# Side-chain replacements in a nanobody against an ArsR-type protein

A glutamate on one helix of the target stood out at the binding site, where it met both a lysine and a tryptophan of the binder. The target was an HTH arsR-type domain-containing protein from Bacillales, and the binder was a nanobody of 118 residues.

Target sequence: MELIQTMSEHFKLLGDKSRLTILALLREKELCVCDIVEILQMSQPSISQHLRKLKDAGLVSETRKKQWIYYSLNIGDKPHIQTVLEHIPSLKSKLDELENNKDRCC

Starting nanobody: EVQLVESGGGLVQPGRSLTLSCAASGFKVRWNYVGWYRQAPGKQRELVAAIFQGSIYYADSVKGRFTISRDNAKNSIYLQMNSLRPEDTALYYCARSKIANYENPDVWGQGTQVTVSS

Folding the sequences together gives this model.
């Protein structure tokens, strides 16, 4: 019963295109908020709200590196999330575009 | 059931190489922070190398000599140990941690002994 409720809450979060895209990007490497803003071309408050929801549900973790906060996946004990993400094609090309940008904020 | 099984330890001469293997079951190494630890007699267990997604860590004492790798299809991690020294003698463990928490791994293997001696 508790597992079904937890999985249901997770799938509601994944049912948002922005949040699912954020999770898929984090498969490759940890990212800061401004990296995600640049890739998704959405406002920083919107991205921050999505990240807050993902963090509160335990799907991402924060790590401070220097003056920046980076987000990483926290799904090692969540096979249902792992399986979903394995079906999404790689987003590495979008990360490559980001890494070629010399004006990155982080 | 979650398990980690190390293999590949042995007695080797200084300057030789050895490859350790760790096979995982009950979870996927791709989605977990996994690493190699070692414990020499009379010393505390120390982190040697770790891998998580695109990030790799090495202890200073092994940089340039040891290489950690991961094979997601075999659900395994490896430690290639080159230019071995007597001070590398230890019981080597494979372990899993939750993200960013090497200080308290939650699953350990049984360990495999590496002895570097003439």
């Amino acid at each position: 019963m508790e597992l079904i409720q937890t999985m249901s809450e997770h799938f509601k979060l994944l049912g948002d295109k922005s949040r699912l895209t954020i999770l898929a990007l984090l498969r490759e490497k940890e990212l800061c908020v401004c990296d995600i803003v640049e890739i998704l071309q959405m406002s920083q408050p919107s991205i921050s709200q999505h990240l807050r929801k993902l963090k509160d549900a335990g799907l991402v973790s924060e790590t401070r590196k220097k003056q920046w906060i980076y987000y990483s996946l926290n799904i090692g004990d969540k096979p249902h999330i792992q399986t979903v993400l394995e079906h999404i094609p790689s987003l590495k090309s979008k990360l490559d575009e980001l890494e070629n940008n010399k004006d990155r904020c982080c | 059931e979650v398990q980690l099984v190390e293999s590949g330890g042995g007695l080797v001469q200084p300057g030789r190489s050895l490859t350790l293997s760790c096979a995982a079951s009950g979870f996927k190494v791709r989605w977990n922070y996994v690493g190699w630890y070692r414990q020499a007699p009379g010393k505390q267990r120390e982190l040697v190398a770790a891998i998580f997604q695109g990030s790799i860590y090495y202890a200073d004492s092994v940089k340039g000599r040891f290489t950690i790798s991961r094979d997601n299809a075999k659900n395994s991690i490896y430690l290639q140990m080159n230019s071995l020294r007597p001070e590398d003698t230890a019981l080597y463990y494979c372990a899993r941690s939750k993200i960013a928490n090497y200080e308290n791994p939650d699953v350990w293997g049984q360990g495999t002994q590496v002895t570097v001696s003439s």

All structures were computed, and each replacement's effect on binding was likewise calculated rather than measured. Numbering ran sequentially along each chain, without an antibody scheme.

In the nanobody's first binding loop, CDR1, Lys28 formed a salt bridge with that glutamate, target Glu86, and Trp31 hydrogen-bonded to it. Binder Asn32 met target Gly76, while Ile99 in CDR3 lay against target Leu73 and Asn74. Each step made one replacement in the working design, the best nanobody up to that point.

Step 1. The replacement p.Trp31His altered the CDR1 residue that rested against target Arg27, Leu73, Ile75 and Gln82 and hydrogen-bonded to Glu86. The change hurt predicted binding severely. The variant could not be placed reliably on the target. Histidine's smaller, more polar ring probably covered too little of this partly hydrophobic surface.

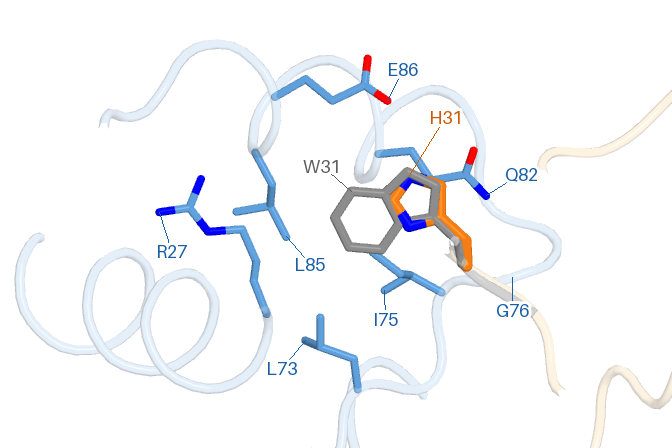
The p.Trp31His variant is laid onto the earlier design's pose, with the old side chain gray, the new one orange and target residues, including Leu73, Ile75 and Glu86, blue. Each close-up shows one of several predicted models, with close polar atoms joined by dashes; only those that persist from model to model count as bonds in the text.

Step 2. With p.Trp31Tyr, a phenol replaced the same indole beside target Leu73, Ile75 and Glu86. Applied to this binder, it was predicted to be detrimental. No dependable pose emerged, suggesting that an aromatic ring and a hydrogen-bond donor were not enough without tryptophan's shape.

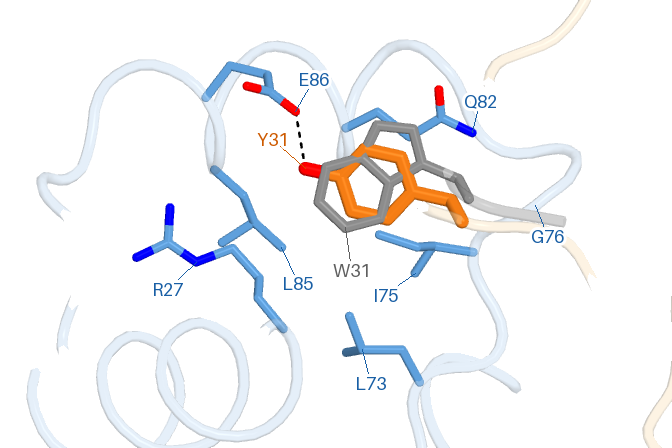
The p.Trp31Tyr replacement is shown with target Arg27, Leu73, Ile75 and Glu86.

Step 3. In CDR2, p.Gln53Asp replaced a glutamine that only grazed target Leu26, Arg27, Glu28 and Leu73. In the model, the variant seemed to bind less strongly than the working design. Its placement was uncertain, though a negative charge near target Glu28 may have been unfavorable.

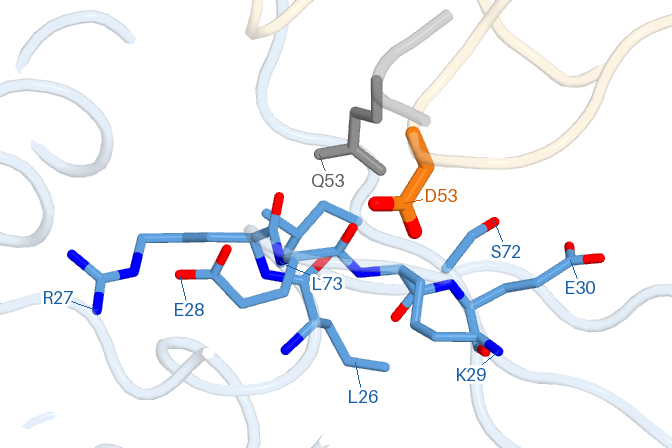
The p.Gln53Asp replacement is shown with target Leu26, Arg27, Glu28 and Leu73.

Step 4. The replacement p.Gln53Gly removed that side chain from its loose contact with target Leu26 to Glu28 and Leu73. The change helped predicted binding greatly and was carried forward. Gly53 merely brushed target Arg27 and Glu28, but the nanobody shifted. Its Trp31 gained packing against target Leu85 and Glu86, and its Tyr33 gained a hydrogen bond to the target's Leu73 backbone, while its Ile99 left target Asn74. The glutamine had probably kept other residues from settling into place.

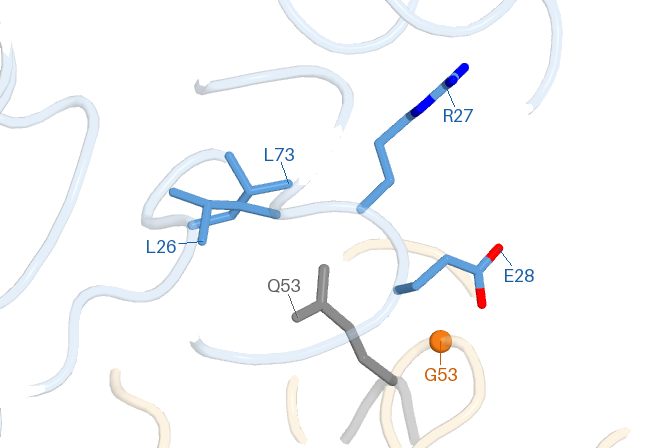
The p.Gln53Gly replacement is shown with target Leu26, Arg27, Glu28 and Leu73.

Step 5. In CDR1, p.Asn32Leu replaced an asparagine that lay against target Gly76 and hydrogen-bonded to its backbone. It was predicted to be highly detrimental to binding, and no trustworthy pose was found. Leucine, similar in size but nonpolar, could not supply that bond, which was the likely cost.

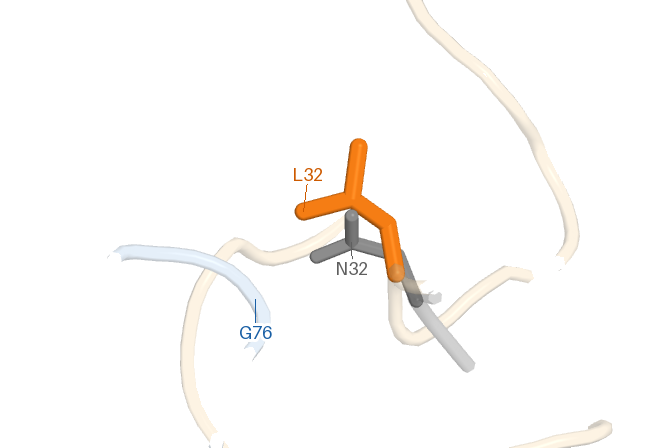
The p.Asn32Leu replacement is shown beside target Gly76.

Step 6. The replacement p.Asn32His put a polar ring in place of the amide bonded to target Gly76. The modelled variant seemed to bind far less strongly than the working design, and its position was unresolved. Polarity alone apparently could not substitute for asparagine's reach and geometry.

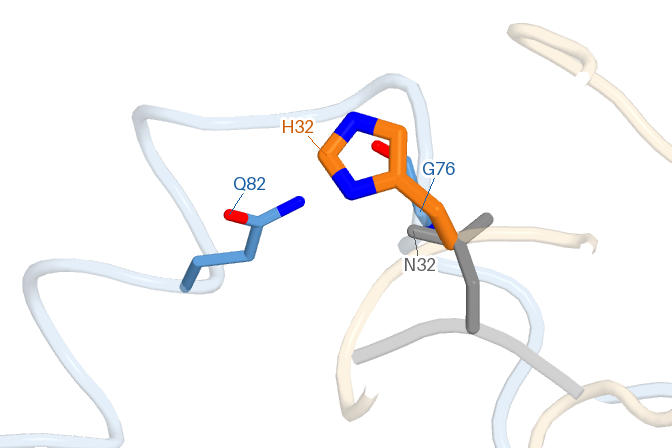
The p.Asn32His replacement is shown with target Gly76 and Gln82.

Step 7. Here p.Trp31His was made in the Gly53 design, where the tryptophan packed against target Arg27, Leu73, Ile75, Gln82, Leu85 and Glu86 and kept its hydrogen bond. The change hurt computed binding badly. No reliable complex emerged, presumably because the small ring could not span so broad a patch.

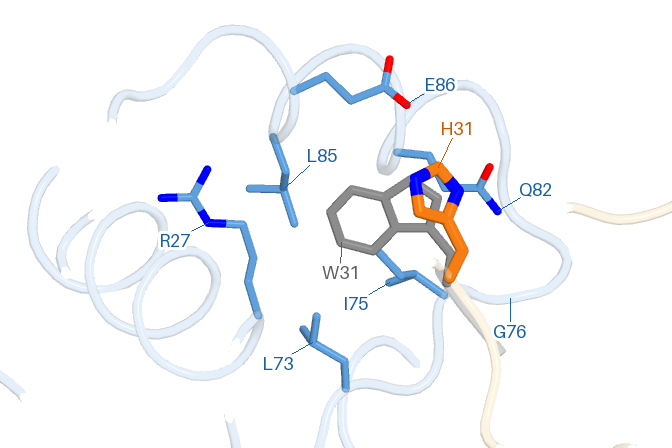
The p.Trp31His variant is laid onto the earlier design's pose near target Ile75, Leu85 and Glu86.

Step 8. In CDR2, p.Gly54Ser added a side chain to a residue whose backbone hydrogen-bonded to both the backbone and the side chain of target Glu28. It was predicted to be beneficial for binding and joined the working design. Ser54 kept those bonds and added one from its hydroxyl to Glu28, while the side chain of binder Ser55 lost its bond to the Glu28 backbone. Bonding to the charged carboxylate may have made this a favorable trade.

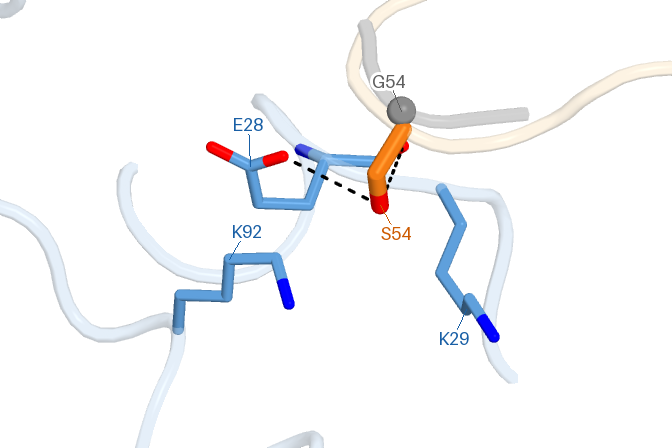
The p.Gly54Ser replacement is shown with target Glu28, Lys29 and Lys92.

Step 9. In CDR3, p.Ala100Ser added a hydroxyl to a residue in faint contact with target Glu30 and Ser72. The variant was expected to bind about as strongly as the working design and was not kept. Ser100 hydrogen-bonded to target Glu30, but this perhaps only repaid the bonds to water that both groups gave up.

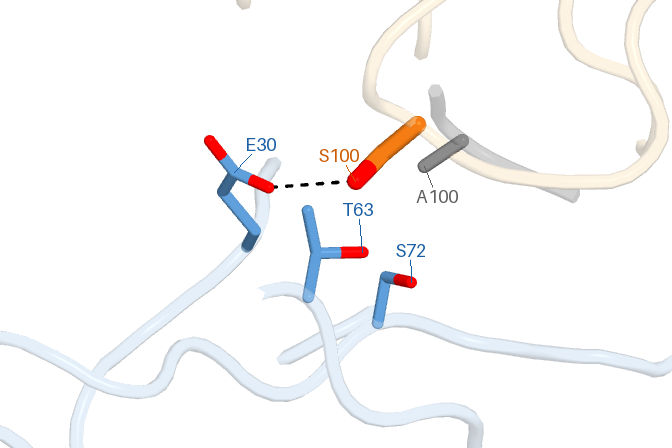
The p.Ala100Ser replacement is shown with target Glu30, Thr63 and Ser72.

Step 10. The replacement p.Ile99Pro altered a CDR3 residue that by now only skimmed target Ser61. The change was neutral for predicted binding, so isoleucine stayed. Pro99 packed against target Ser61 and Asn74, and binder Ala100 against target Thr63. However, binder Ser55 lost its backbone bond to target Glu28 and its contact with Lys29. Gains in one loop plausibly cancelled losses in another.

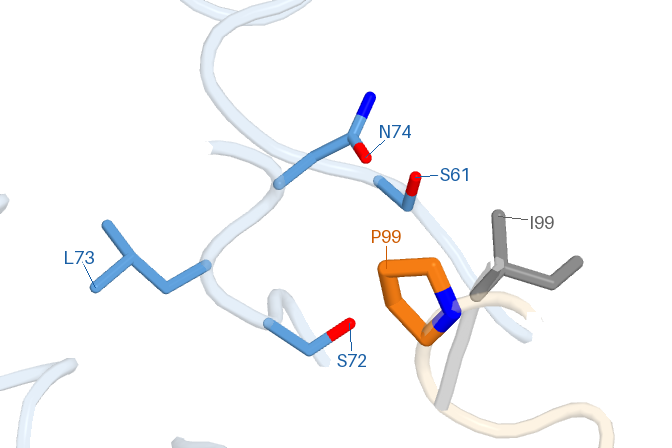
The p.Ile99Pro replacement is shown with target Ser61, Ser72, Leu73 and Asn74.

Step 11. In CDR1, p.Tyr33Phe removed the hydroxyl from a tyrosine that leaned on target Leu73 and hydrogen-bonded to its backbone. It was predicted to be strongly detrimental to binding, and the variant had no well-defined pose. Since the ring remained, the missing hydroxyl bond was the likeliest cause.

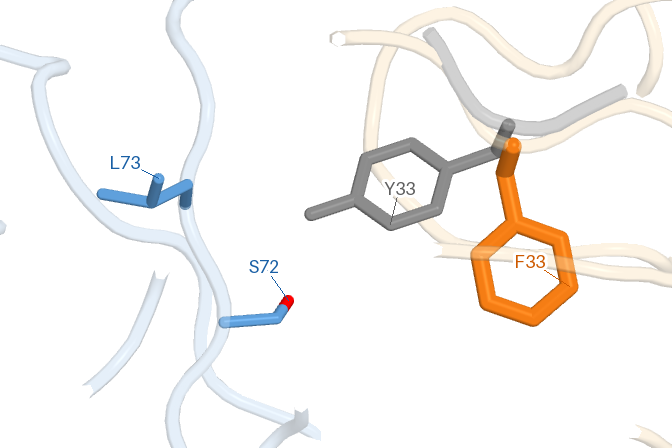
The p.Tyr33Phe replacement is shown with target Ser72 and Leu73.

Step 12. The replacement p.Gly53Asn put a side chain back where glycine lightly touched target Arg27 and Glu28. In the model, the variant seemed to bind far less strongly than the working design. Asn53 hydrogen-bonded to the target's Leu26 backbone and pressed against Glu28. Meanwhile, binder Phe52 lost its packing with target Leu73, and binder Ser54 lost its bonds to the Glu28 side chain. The new contacts apparently displaced more valuable ones.

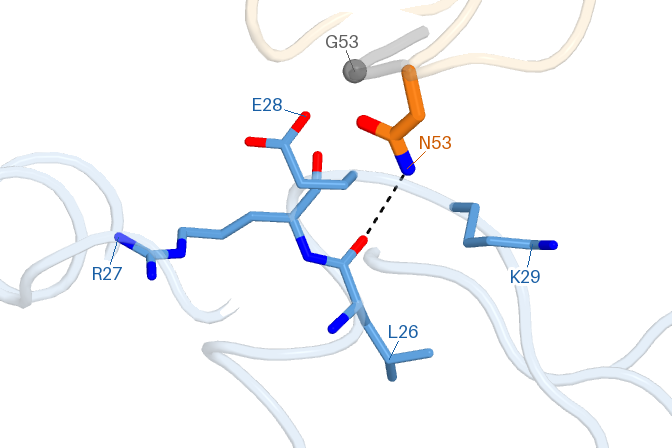
The p.Gly53Asn replacement is shown with target Leu26, Arg27, Glu28 and Lys29.

Step 13. With p.Tyr33Ser, a short hydroxyl-bearing side chain replaced the tyrosine that packed against and bonded to target Leu73. The change hurt predicted binding severely. No credible placement was obtained. Without the ring as a spacer, the hydroxyl probably fell short of the target's backbone.

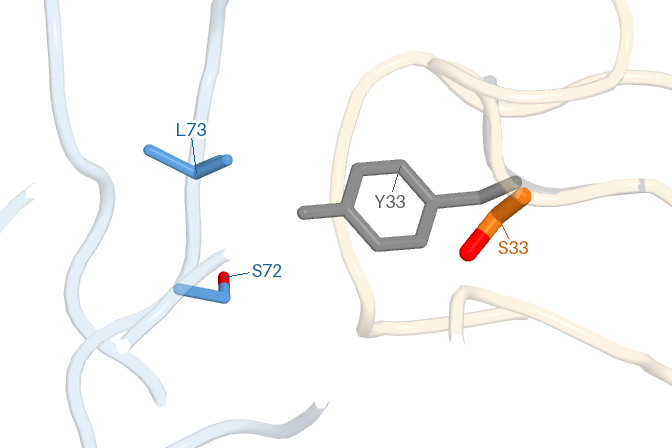
The p.Tyr33Ser replacement is shown with target Ser72 and Leu73.

Step 14. The replacement p.Gly53Ile introduced a branched, hydrophobic side chain where glycine brushed target Arg27 and Glu28. It was predicted to be very detrimental to binding. Ile53 lay against target Glu28, and the nanobody moved. Binder Arg30, Tyr33 and Ser54 lost their hydrogen bonds to the backbones of target Arg27, Leu73 and Glu28, respectively. Bulk here, polar or not, seemed to prevent a close fit.

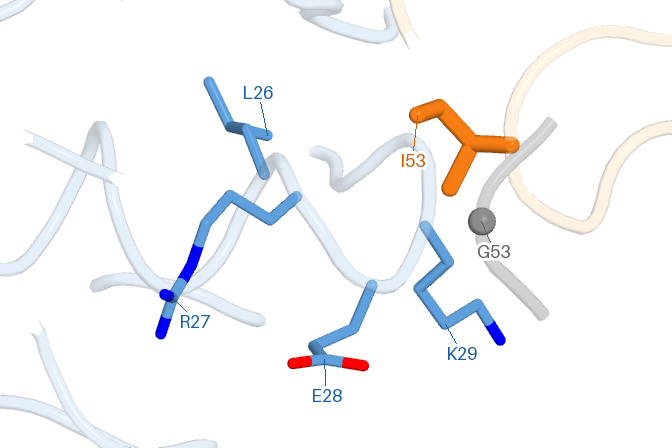
The p.Gly53Ile replacement is shown with target Leu26, Arg27, Glu28 and Lys29.

Step 15. Next, p.Trp31Tyr was made in the design carrying Gly53 and Ser54, whose tryptophan still covered the patch around target Ile75 and Leu85 and bonded to Glu86. The variant was expected to bind far less strongly than the working design. Its pose was again uncertain. Tyrosine probably could not provide the packing and the hydrogen bond at once.

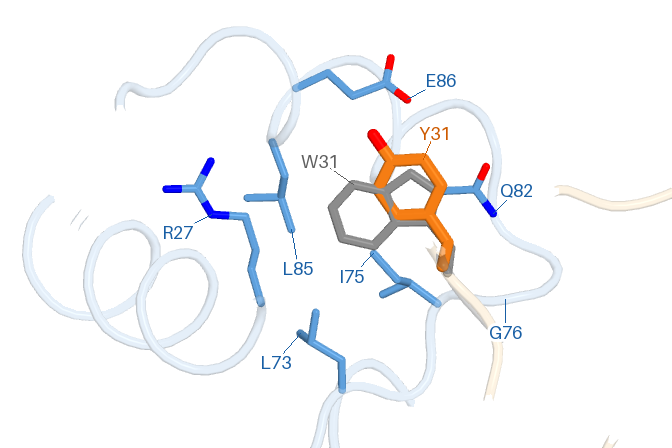
The p.Trp31Tyr variant is laid onto the earlier design's pose near target Ile75, Leu85 and Glu86.

Step 16. The replacement p.Ile99Thr put a smaller, polar residue where isoleucine grazed target Ser61. The change helped predicted binding and was carried forward. Thr99 made no persistent contact with the target, so the contacts did not explain the gain.

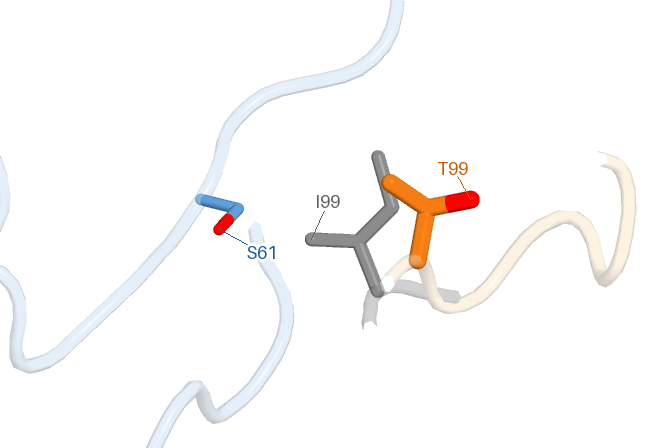
The p.Ile99Thr replacement is shown beside target Ser61.

Step 17. With p.Tyr33Leu, an aliphatic side chain replaced the tyrosine hydrogen-bonded to the target's Leu73 backbone. It was predicted to be highly detrimental to binding. Leu33 found no lasting partner on the target, and binder Ser55 lost its backbone bond to target Glu28 and its packing against Lys29. Losing the tyrosine's bond may have loosened CDR2 as well.

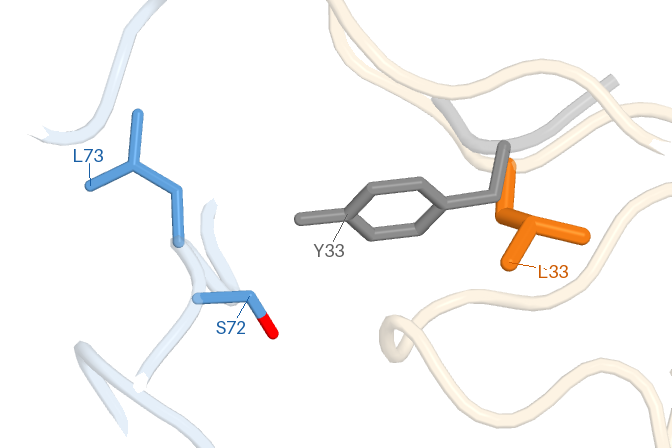
The p.Tyr33Leu replacement is shown with target Ser72 and Leu73.

The best design overall combined p.Gln53Gly, p.Gly54Ser and p.Ile99Thr. Its predicted binding was far better than that of the starting nanobody, and its interface was modelled with confidence.

Final nanobody: EVQLVESGGGLVQPGRSLTLSCAASGFKVRWNYVGWYRQAPGKQRELVAAIFGSSIYYADSVKGRFTISRDNAKNSIYLQMNSLRPEDTALYYCARSKTANYENPDVWGQGTQVTVSS

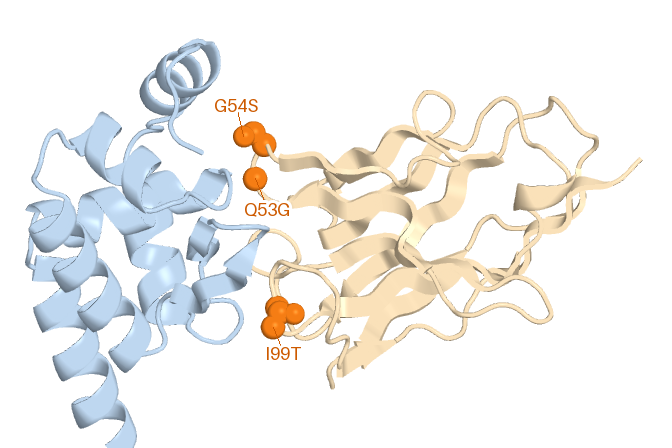
The whole final complex is shown with the target pale blue, the binder pale orange and the side chains that differ from the start as orange spheres.

Against this target, the predictions favored an interface carried by CDR1 and CDR2. In CDR1 they favored a broad indole at position 31, covering the patch around target Ile75 and bonding to Glu86. They also favored asparagine at 32 and tyrosine at 33, which reached the target's backbone at Gly76 and Leu73. In CDR2 they favored glycine at 53, apparently to leave room, and serine at 54, to engage target Glu28. Binder Lys28, Arg30, Phe52 and Ser55 also made contacts but were never varied. In CDR3, threonine was preferred at 99 for reasons that remained unclear.

The predictions argued against smaller rings at binder position 31, against giving up the hydrogen bonds from 32 and 33, and against every side chain tried at 53. An added contact was not enough to improve predicted binding, especially when it cost others elsewhere.